Designing a minibinder against a Sulfoacidibacillus Toprim domain-containing protein

The target is a Toprim domain-containing protein from Sulfoacidibacillus.

Target sequence: MHSVIIVEGKHDKERLSPLVNAETVILCTYGIPTHDHLMELKTTIGDAQVYIFTDHDRAGRRIRGILNEEFPDAVHLHTKAEYGGVENTPLVYLTHILERYELLAETNERHM

Starting binder: NLLAEANEKLSDSDRRFFVTSLRAAAIYIEKKTAGASREVYISKMKAGRKLAQEVLEKLAKGELTHDEVIAEFDKFIKDLQ

Backbone model:
């Protein structure tokens, strides 16, 4: 099954990209999405499982609400407010989130 | 090996947390060494193994919280530059 994680911006996507498996695509809203952008997201997403991963600030919560209306079956992912957003969240913490939902890249920890 | 030792010494909760944190280190070593020689990759994996052994021992003794484990591995990952 294909999965899509929706984040706010380029730096959030860059933070997550090395961690996600090959079946997971990361898409950005680039701020509050317009109706046209939401329709483009819907077309790109298709039947994929959606994970909404926006920040805890006012803009992130507003974007999450908009996305939730469009994707009511989406799974909601959260970082800690103290980290200051997805792009600043410790990589190990993000790894735990992604592992929980089976979104984590394959690893070679057995070689360690 | 580390995974077998974790199974023997850690509670299920600590073991799962340790293994996931170890996966983060492995992913990032591979990313940061992608353009580097095999020797550099092996060197970074050995450094990660050394840290992981130290973390495992402290976890088994109850000397680290999960947040501290995250911090230790996150520091290692940042220092890979």
């Amino acid at each position: 099954m294909h999965s899509v994680i929706i984040v706010e911006g380029k730096h959030d996507k860059e933070r997550l990209s090395p961690l996600v498996n090959a079946e997971t695509v990361i898409l950005c809203t680039y701020g509050i999405p317009t109706h046209d952008h939401l329709m483009e997201l819907k077309t790109t997403i298709g039947d994929a499982q959606v994970y909404i991963f926006t920040d805890h600030d006012r803009a992130g919560r507003r974007i999450r609400g908009i996305l939730n209306e469009e994707f009511p079956d989406a799974v909601h992912l959260h970082t800690k407010a103290e980290y200051g957003g997805v792009e600043n969240t410790p990589l190990v913490y993000l790894t735990h989130i992604l592992e929980r939902y089976e979104l984590l890249a394959e690893t070679n920890e057995r070689h360690m | 090996n580390l995974l077998a030792e974790a199974n023997e010494k850690l509670s299920d909760s600590d073991r799962r947390f340790f293994v996931t944190s170890l996966r983060a280190a492995a992913i990032y070593i591979e990313k940061k060494t992608a353009g580097a020689s095999r020797e550099v990759y092996i060197s970074k994996m050995k450094a990660g193994r050394k840290l992981a052994q130290e973390v495992l021992e402290k976890l088994a003794k109850g000397e680290l919280t999960h947040d501290e484990v995250i911090a230790e591995f996150d520091k290692f990952i940042k220092d890979l530059q």

All structures and outcomes here come from computer predictions, and none has been measured at the bench.

1. For the R23F design, predicted affinity falls sharply relative to the starting binder. R23, on binder helix 2, forms a salt bridge with target E99, hydrogen bonds to T107 and lies against L104 and E109. With phenylalanine there, the model finds no convincing way to dock the binder. A rigid, uncharged ring is probably a poor substitute for a flexible cation between acidic residues. The starting binder remains the reference, meaning the best design so far.

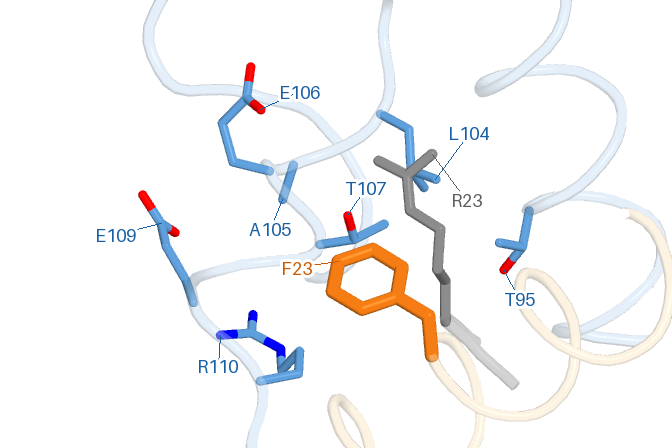
R23F near target E99's neighbourhood, with L104, T107 and E109 drawn; the old side chain is gray, the new one orange and the target's residues blue. Here and below, any dashes link polar atoms that lie close in one sampled model; a bond that most other predictions lack is treated as absent in the text.

2. Should the binder carry A26E+D74N, its affinity is expected to fall. On helix 2, A26 touches target E109, whereas E26 rests against M112. On helix 4, N74 keeps the aspartate's contact with target P90 and its hydrogen bond to the L91 backbone. Binder R23 trades its hydrogen bond to T107 for one to the A105 backbone, while binder L3 and L22 lose target R110 and E109, respectively. Placing an acid near E109 may be unfavorable, but either mutation could be responsible, and neither is kept.

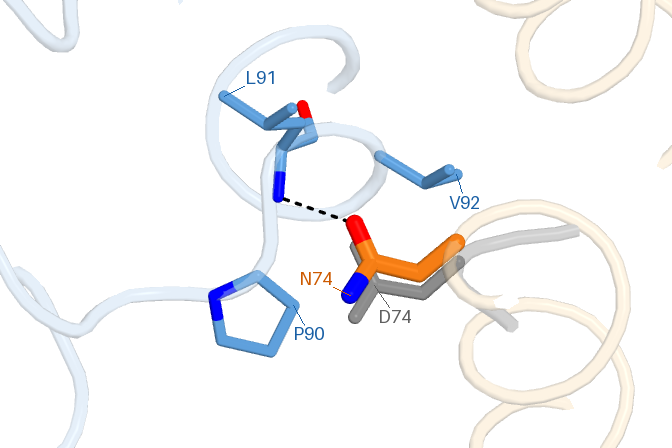
D74N with target P90, L91 and V92.

3. The predicted binding call for T20A is a loss. T20, on binder helix 2, nestles against target T95, H96 and E99, while alanine reaches only H96. The smaller side chain seems to leave this patch underfilled, so threonine stays.

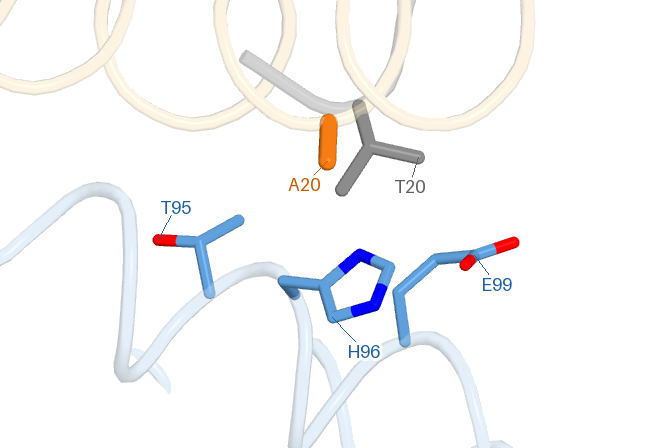
T20A with target T95, H96 and E99.

4. For F17I+L22V, modelled affinity drops far below the reference. Both mutations shrink side chains on helix 2. F17 lies against target H96, which I17 only grazes, and L22 spans target E109 and M112, while V22 keeps just M112. Binder L2, L3 and T20 lose their contacts with M112, R110 and E99, respectively, and binder K78 ends up near the like-charged target R15. Looser packing is a plausible cause, though the blame cannot be divided here. Both mutations are dropped.

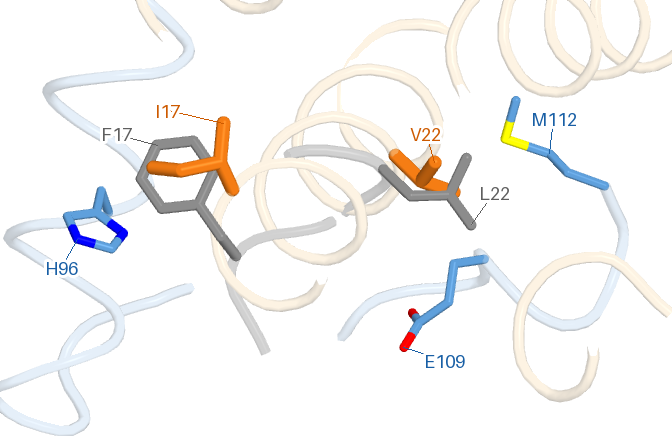
F17I and L22V with target H96, E109 and M112.

5. With D74E, the binder's predicted affinity rises substantially. D74 already touches target P90 and hydrogen bonds to the L91 backbone. Glutamate keeps both, packs against L91, and adds a hydrogen bond to the V92 backbone and a salt bridge with target R15. The charge is unchanged, so the gain probably comes from reach: an extra methylene lets the carboxylate meet partners that aspartate falls short of. This design becomes the reference.

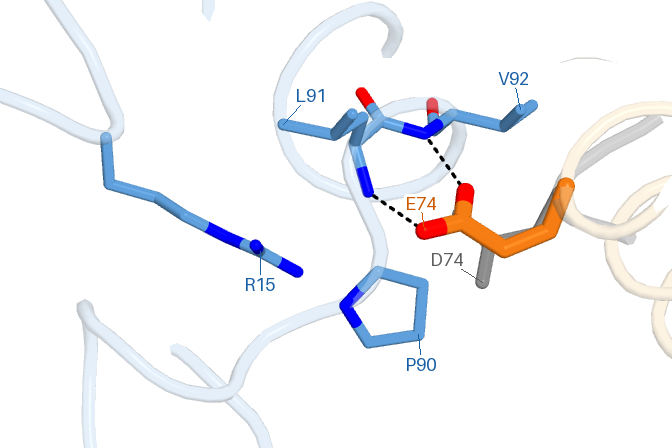
D74E with target R15, P90, L91 and V92.

6. The computed call for R23K is a gain in binding. In the current reference, R23 pairs with target E109 and hydrogen bonds to T107. Lysine gives up that hydrogen bond and forms its salt bridge with E99 instead, while still lying along L104, T107 and E109. Binder T20 also gains a hydrogen bond to E99. Unlike phenylalanine, lysine preserves the positive charge, and its slimmer tip may let both binder residues engage E99 together. R23K joins D74E in the reference.

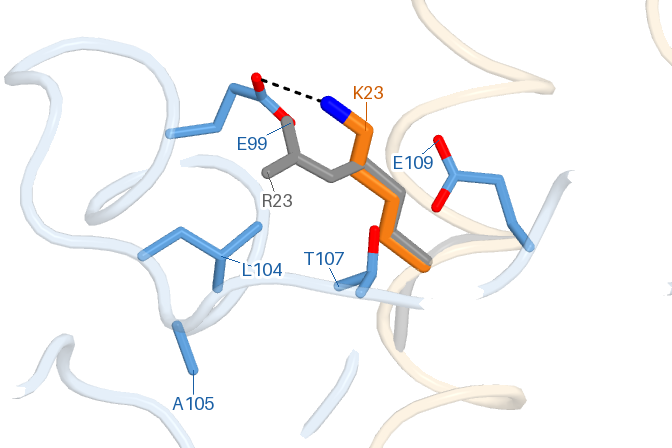
R23K with target E99, L104, T107 and E109.

7. For L22V+A71N, predicted affinity falls steeply. Position 71, on binder helix 4, has no lasting target contact as either alanine or asparagine. V22 again holds target M112 but loses E109, and binder L2, Y28 and M45 lose M112, L19 and H111, respectively. L22V is shared with design 4, which makes it a suspect, although asparagine could also weaken its helix. Neither is retained.

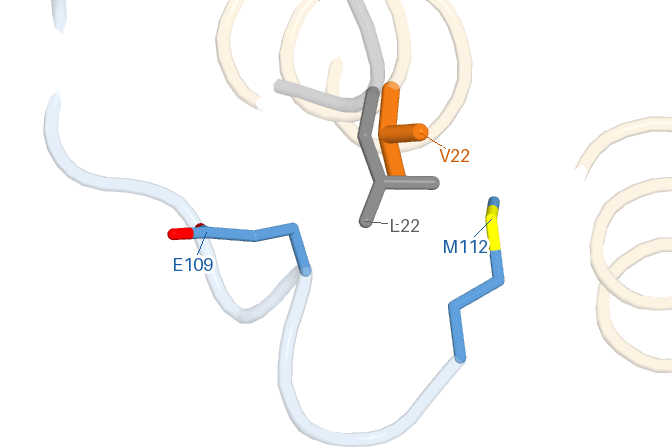
L22V with target E109 and M112.

8. Should the binder carry F17S+K23Y, its affinity is predicted to fall a long way. The mutations remove the ring that covers target H96 and the charge that pairs with target E99, and no reliable bound arrangement emerges. This echoes the aromatic substitution at 23 in design 1, but F17S may contribute too. The reference is unchanged.

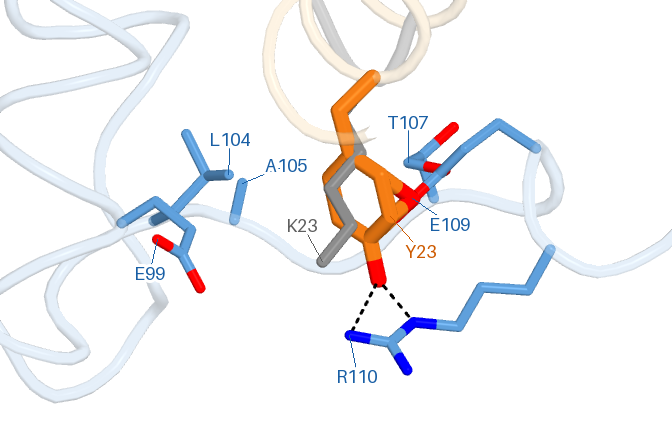
K23Y with target E99, L104, T107 and E109.

9. The predicted call for T20A, now on the reference carrying D74E+R23K, is a large loss. Alanine again touches only target H96, giving up T95 and E99, including the newly formed hydrogen bond. Binder F17 and S21 also let go of H96, and L22 loses M112. The penalty is heavier than in design 3, perhaps because threonine's hydroxyl now has a partner. T20 stays.

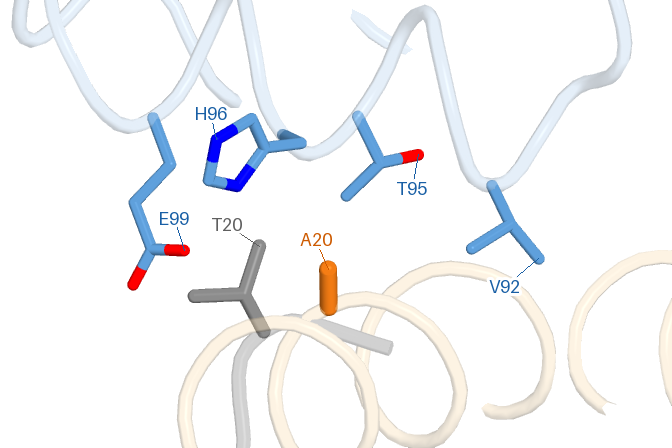
T20A with target V92, T95, H96 and E99.

10. For L22V alone, computed affinity falls far below the reference. Leucine rests on target E109 and M112, but valine hardly reaches either, and binder L3 loses target R110. Valine is shorter and less comfortable in a helix, and both properties may matter. This mutation could therefore explain much of the decline in designs 4 and 7, without clearing its partners there. L22 is kept.

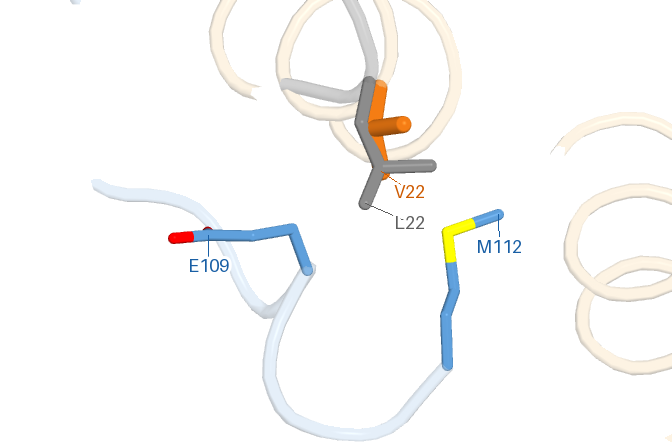
L22V with target E109 and M112.

11. With A26Q+Y28M, the binder's affinity is expected to rise. Where A26 touches target E109, Q26 extends to T107 and M112 and hydrogen bonds to the N108 backbone. M28, also on helix 2, keeps the tyrosine's contacts with target P18 and L91 but loses L19. Binder E74 gains packing on V92, while binder L2, L3 and L22 lose M112, R110 and E109, respectively. Glutamine offers a hydrogen bond donor without the charge of the earlier E26, and flexible methionine plausibly suits its nonpolar patch. Neither is tested alone, so the credit belongs to the pair, and both enter the reference.

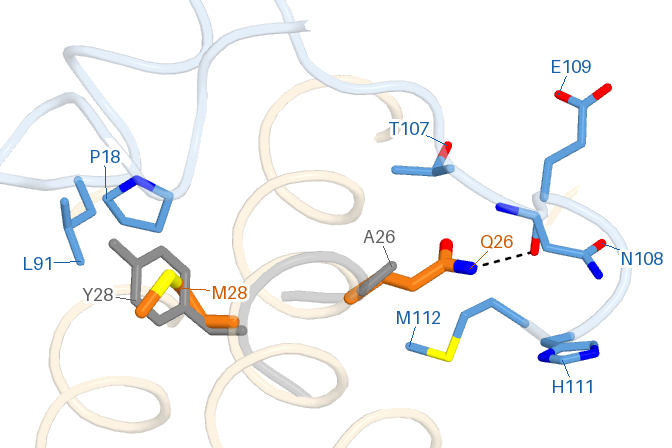
A26Q and Y28M with target P18, L91, T107, N108 and M112.

12. The modelled binding call for A24N is a large loss. A24, in the middle of binder helix 2, sits against target V92 and T95. With asparagine, the model cannot place the binder with confidence. The likely problem is a larger, polar group pushed into a snug, mostly nonpolar spot. Alanine stays.

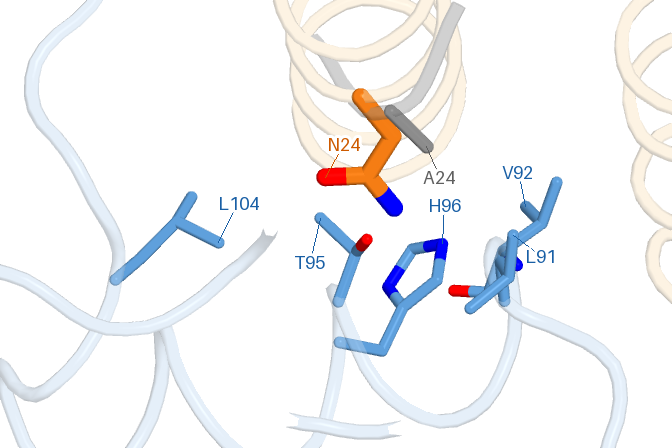
A24N laid onto the earlier design's pose, with target L91, V92, T95 and H96.

13. For L3I, predicted affinity stays about level. L3, on binder helix 1, only brushes target E109 in the reference, and isoleucine makes no consistent contact. There appears to be little to lose at this edge of the interface, and the mutation is not adopted.

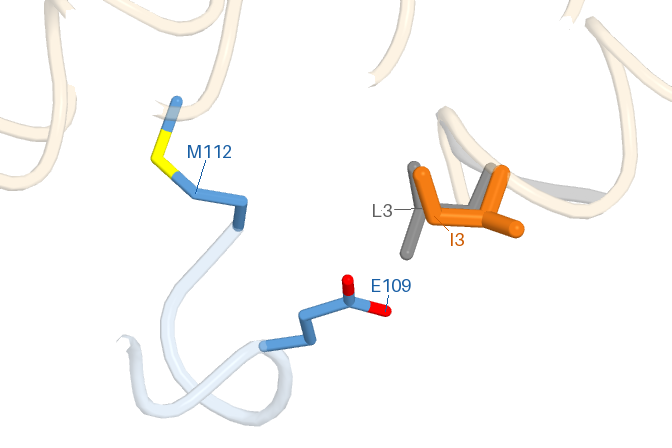
L3I with target E109 and M112.

14. Should the binder carry F17Y+A24M, its modelled affinity falls. Y17 no longer holds target H96, while M24 keeps V92 and T95 and adds L91. Binder T20, I27 and Y41 pick up contacts with V92, A105 and H111, respectively, but T20 loses E99 altogether and S21 loses its hydrogen bond to H96. Extra bulk at 24 may shift the helix, which would fit the A24N result, though the tyrosine could also be responsible. Neither mutation is carried forward.

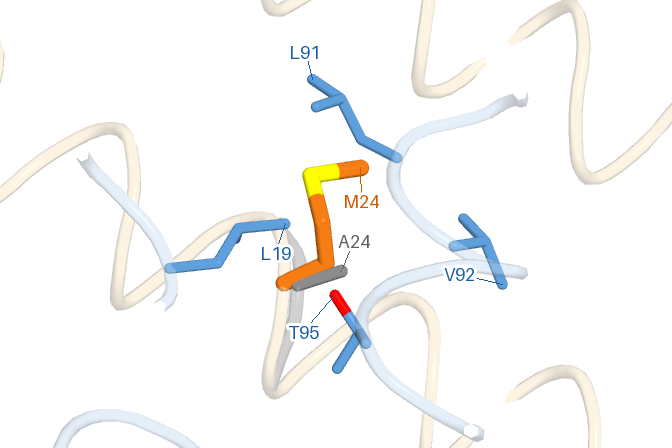
A24M with target L19, L91, V92 and T95.

15. The predicted binding call for Y41L is essentially no change. Y41, on binder helix 3, hydrogen bonds to target H111, whereas leucine has no stable contact. The bond from binder Q26 to the target N108 backbone also disappears. The contacts do not explain why this costs so little, though exposed hydrogen bonds are often worth little in water. The reference keeps Y41.

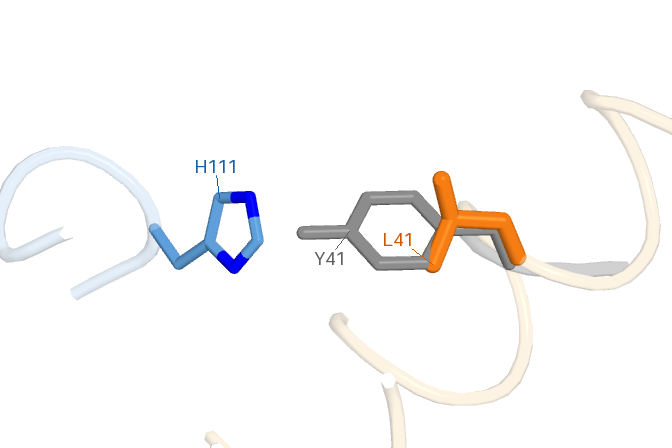
Y41L with target H111.

16. For T20S, predicted affinity falls sharply. Serine still hydrogen bonds to target E99 and adds a bond to H96, but loses threonine's packing against T95 and E99. Binder F17 and S21 lose H96, binder E74 loses its packing on V92, and binder D67 approaches the like-charged target E82. Binder K23 and Q26 gain contacts with E109 and N108, respectively. Taken with T20A, this suggests that a hydroxyl is not enough and that threonine's methyl helps seat the helix. T20 is retained.

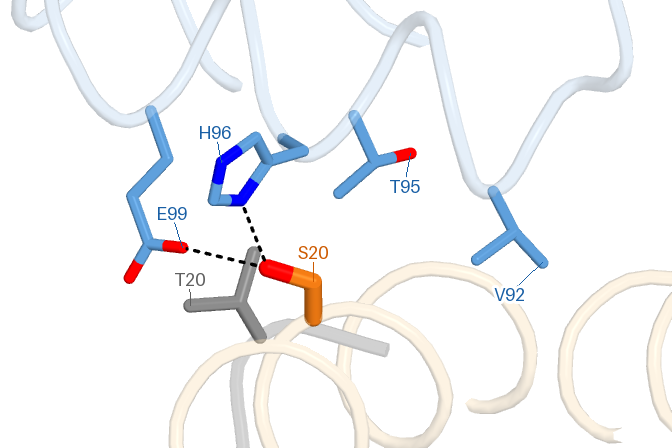
T20S with target V92, T95, H96 and E99.

The best design overall is design 11, which carries R23K+A26Q+Y28M+D74E. It is predicted to bind far better than the starting binder, with a confidently modelled interface.

Final sequence: NLLAEANEKLSDSDRRFFVTSLKAAQIMIEKKTAGASREVYISKMKAGRKLAQEVLEKLAKGELTHDEVIAEFEKFIKDLQ

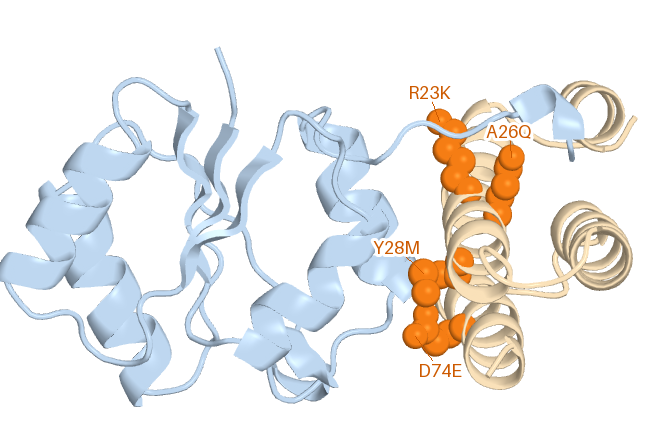
The final complex, with the target pale blue, the binder pale orange and the side chains that differ from the start as orange spheres.

For this target, the predictions favor a closely fitted helix 2 supported by helix 4. On the binder, that means threonine at 20 against target T95, H96 and E99, lysine at 23 pairing with E99, small alanine at 24 against V92 and T95, and leucine at 22 on M112. At 74 they favor glutamate, long enough to join target R15 to the L91 and V92 backbone. Q26, along target T107 and N108, and M28, on P18 and L91, are supported as a pair. F17 on target H96 is worth keeping, though it is only ever changed alongside other mutations.

The predictions argue against aromatics at binder position 23, smaller residues at 20, valine at 22, and asparagine or probably other added bulk at 24. Positions 3 and 41 tolerate the substitutions tried, with no predicted benefit.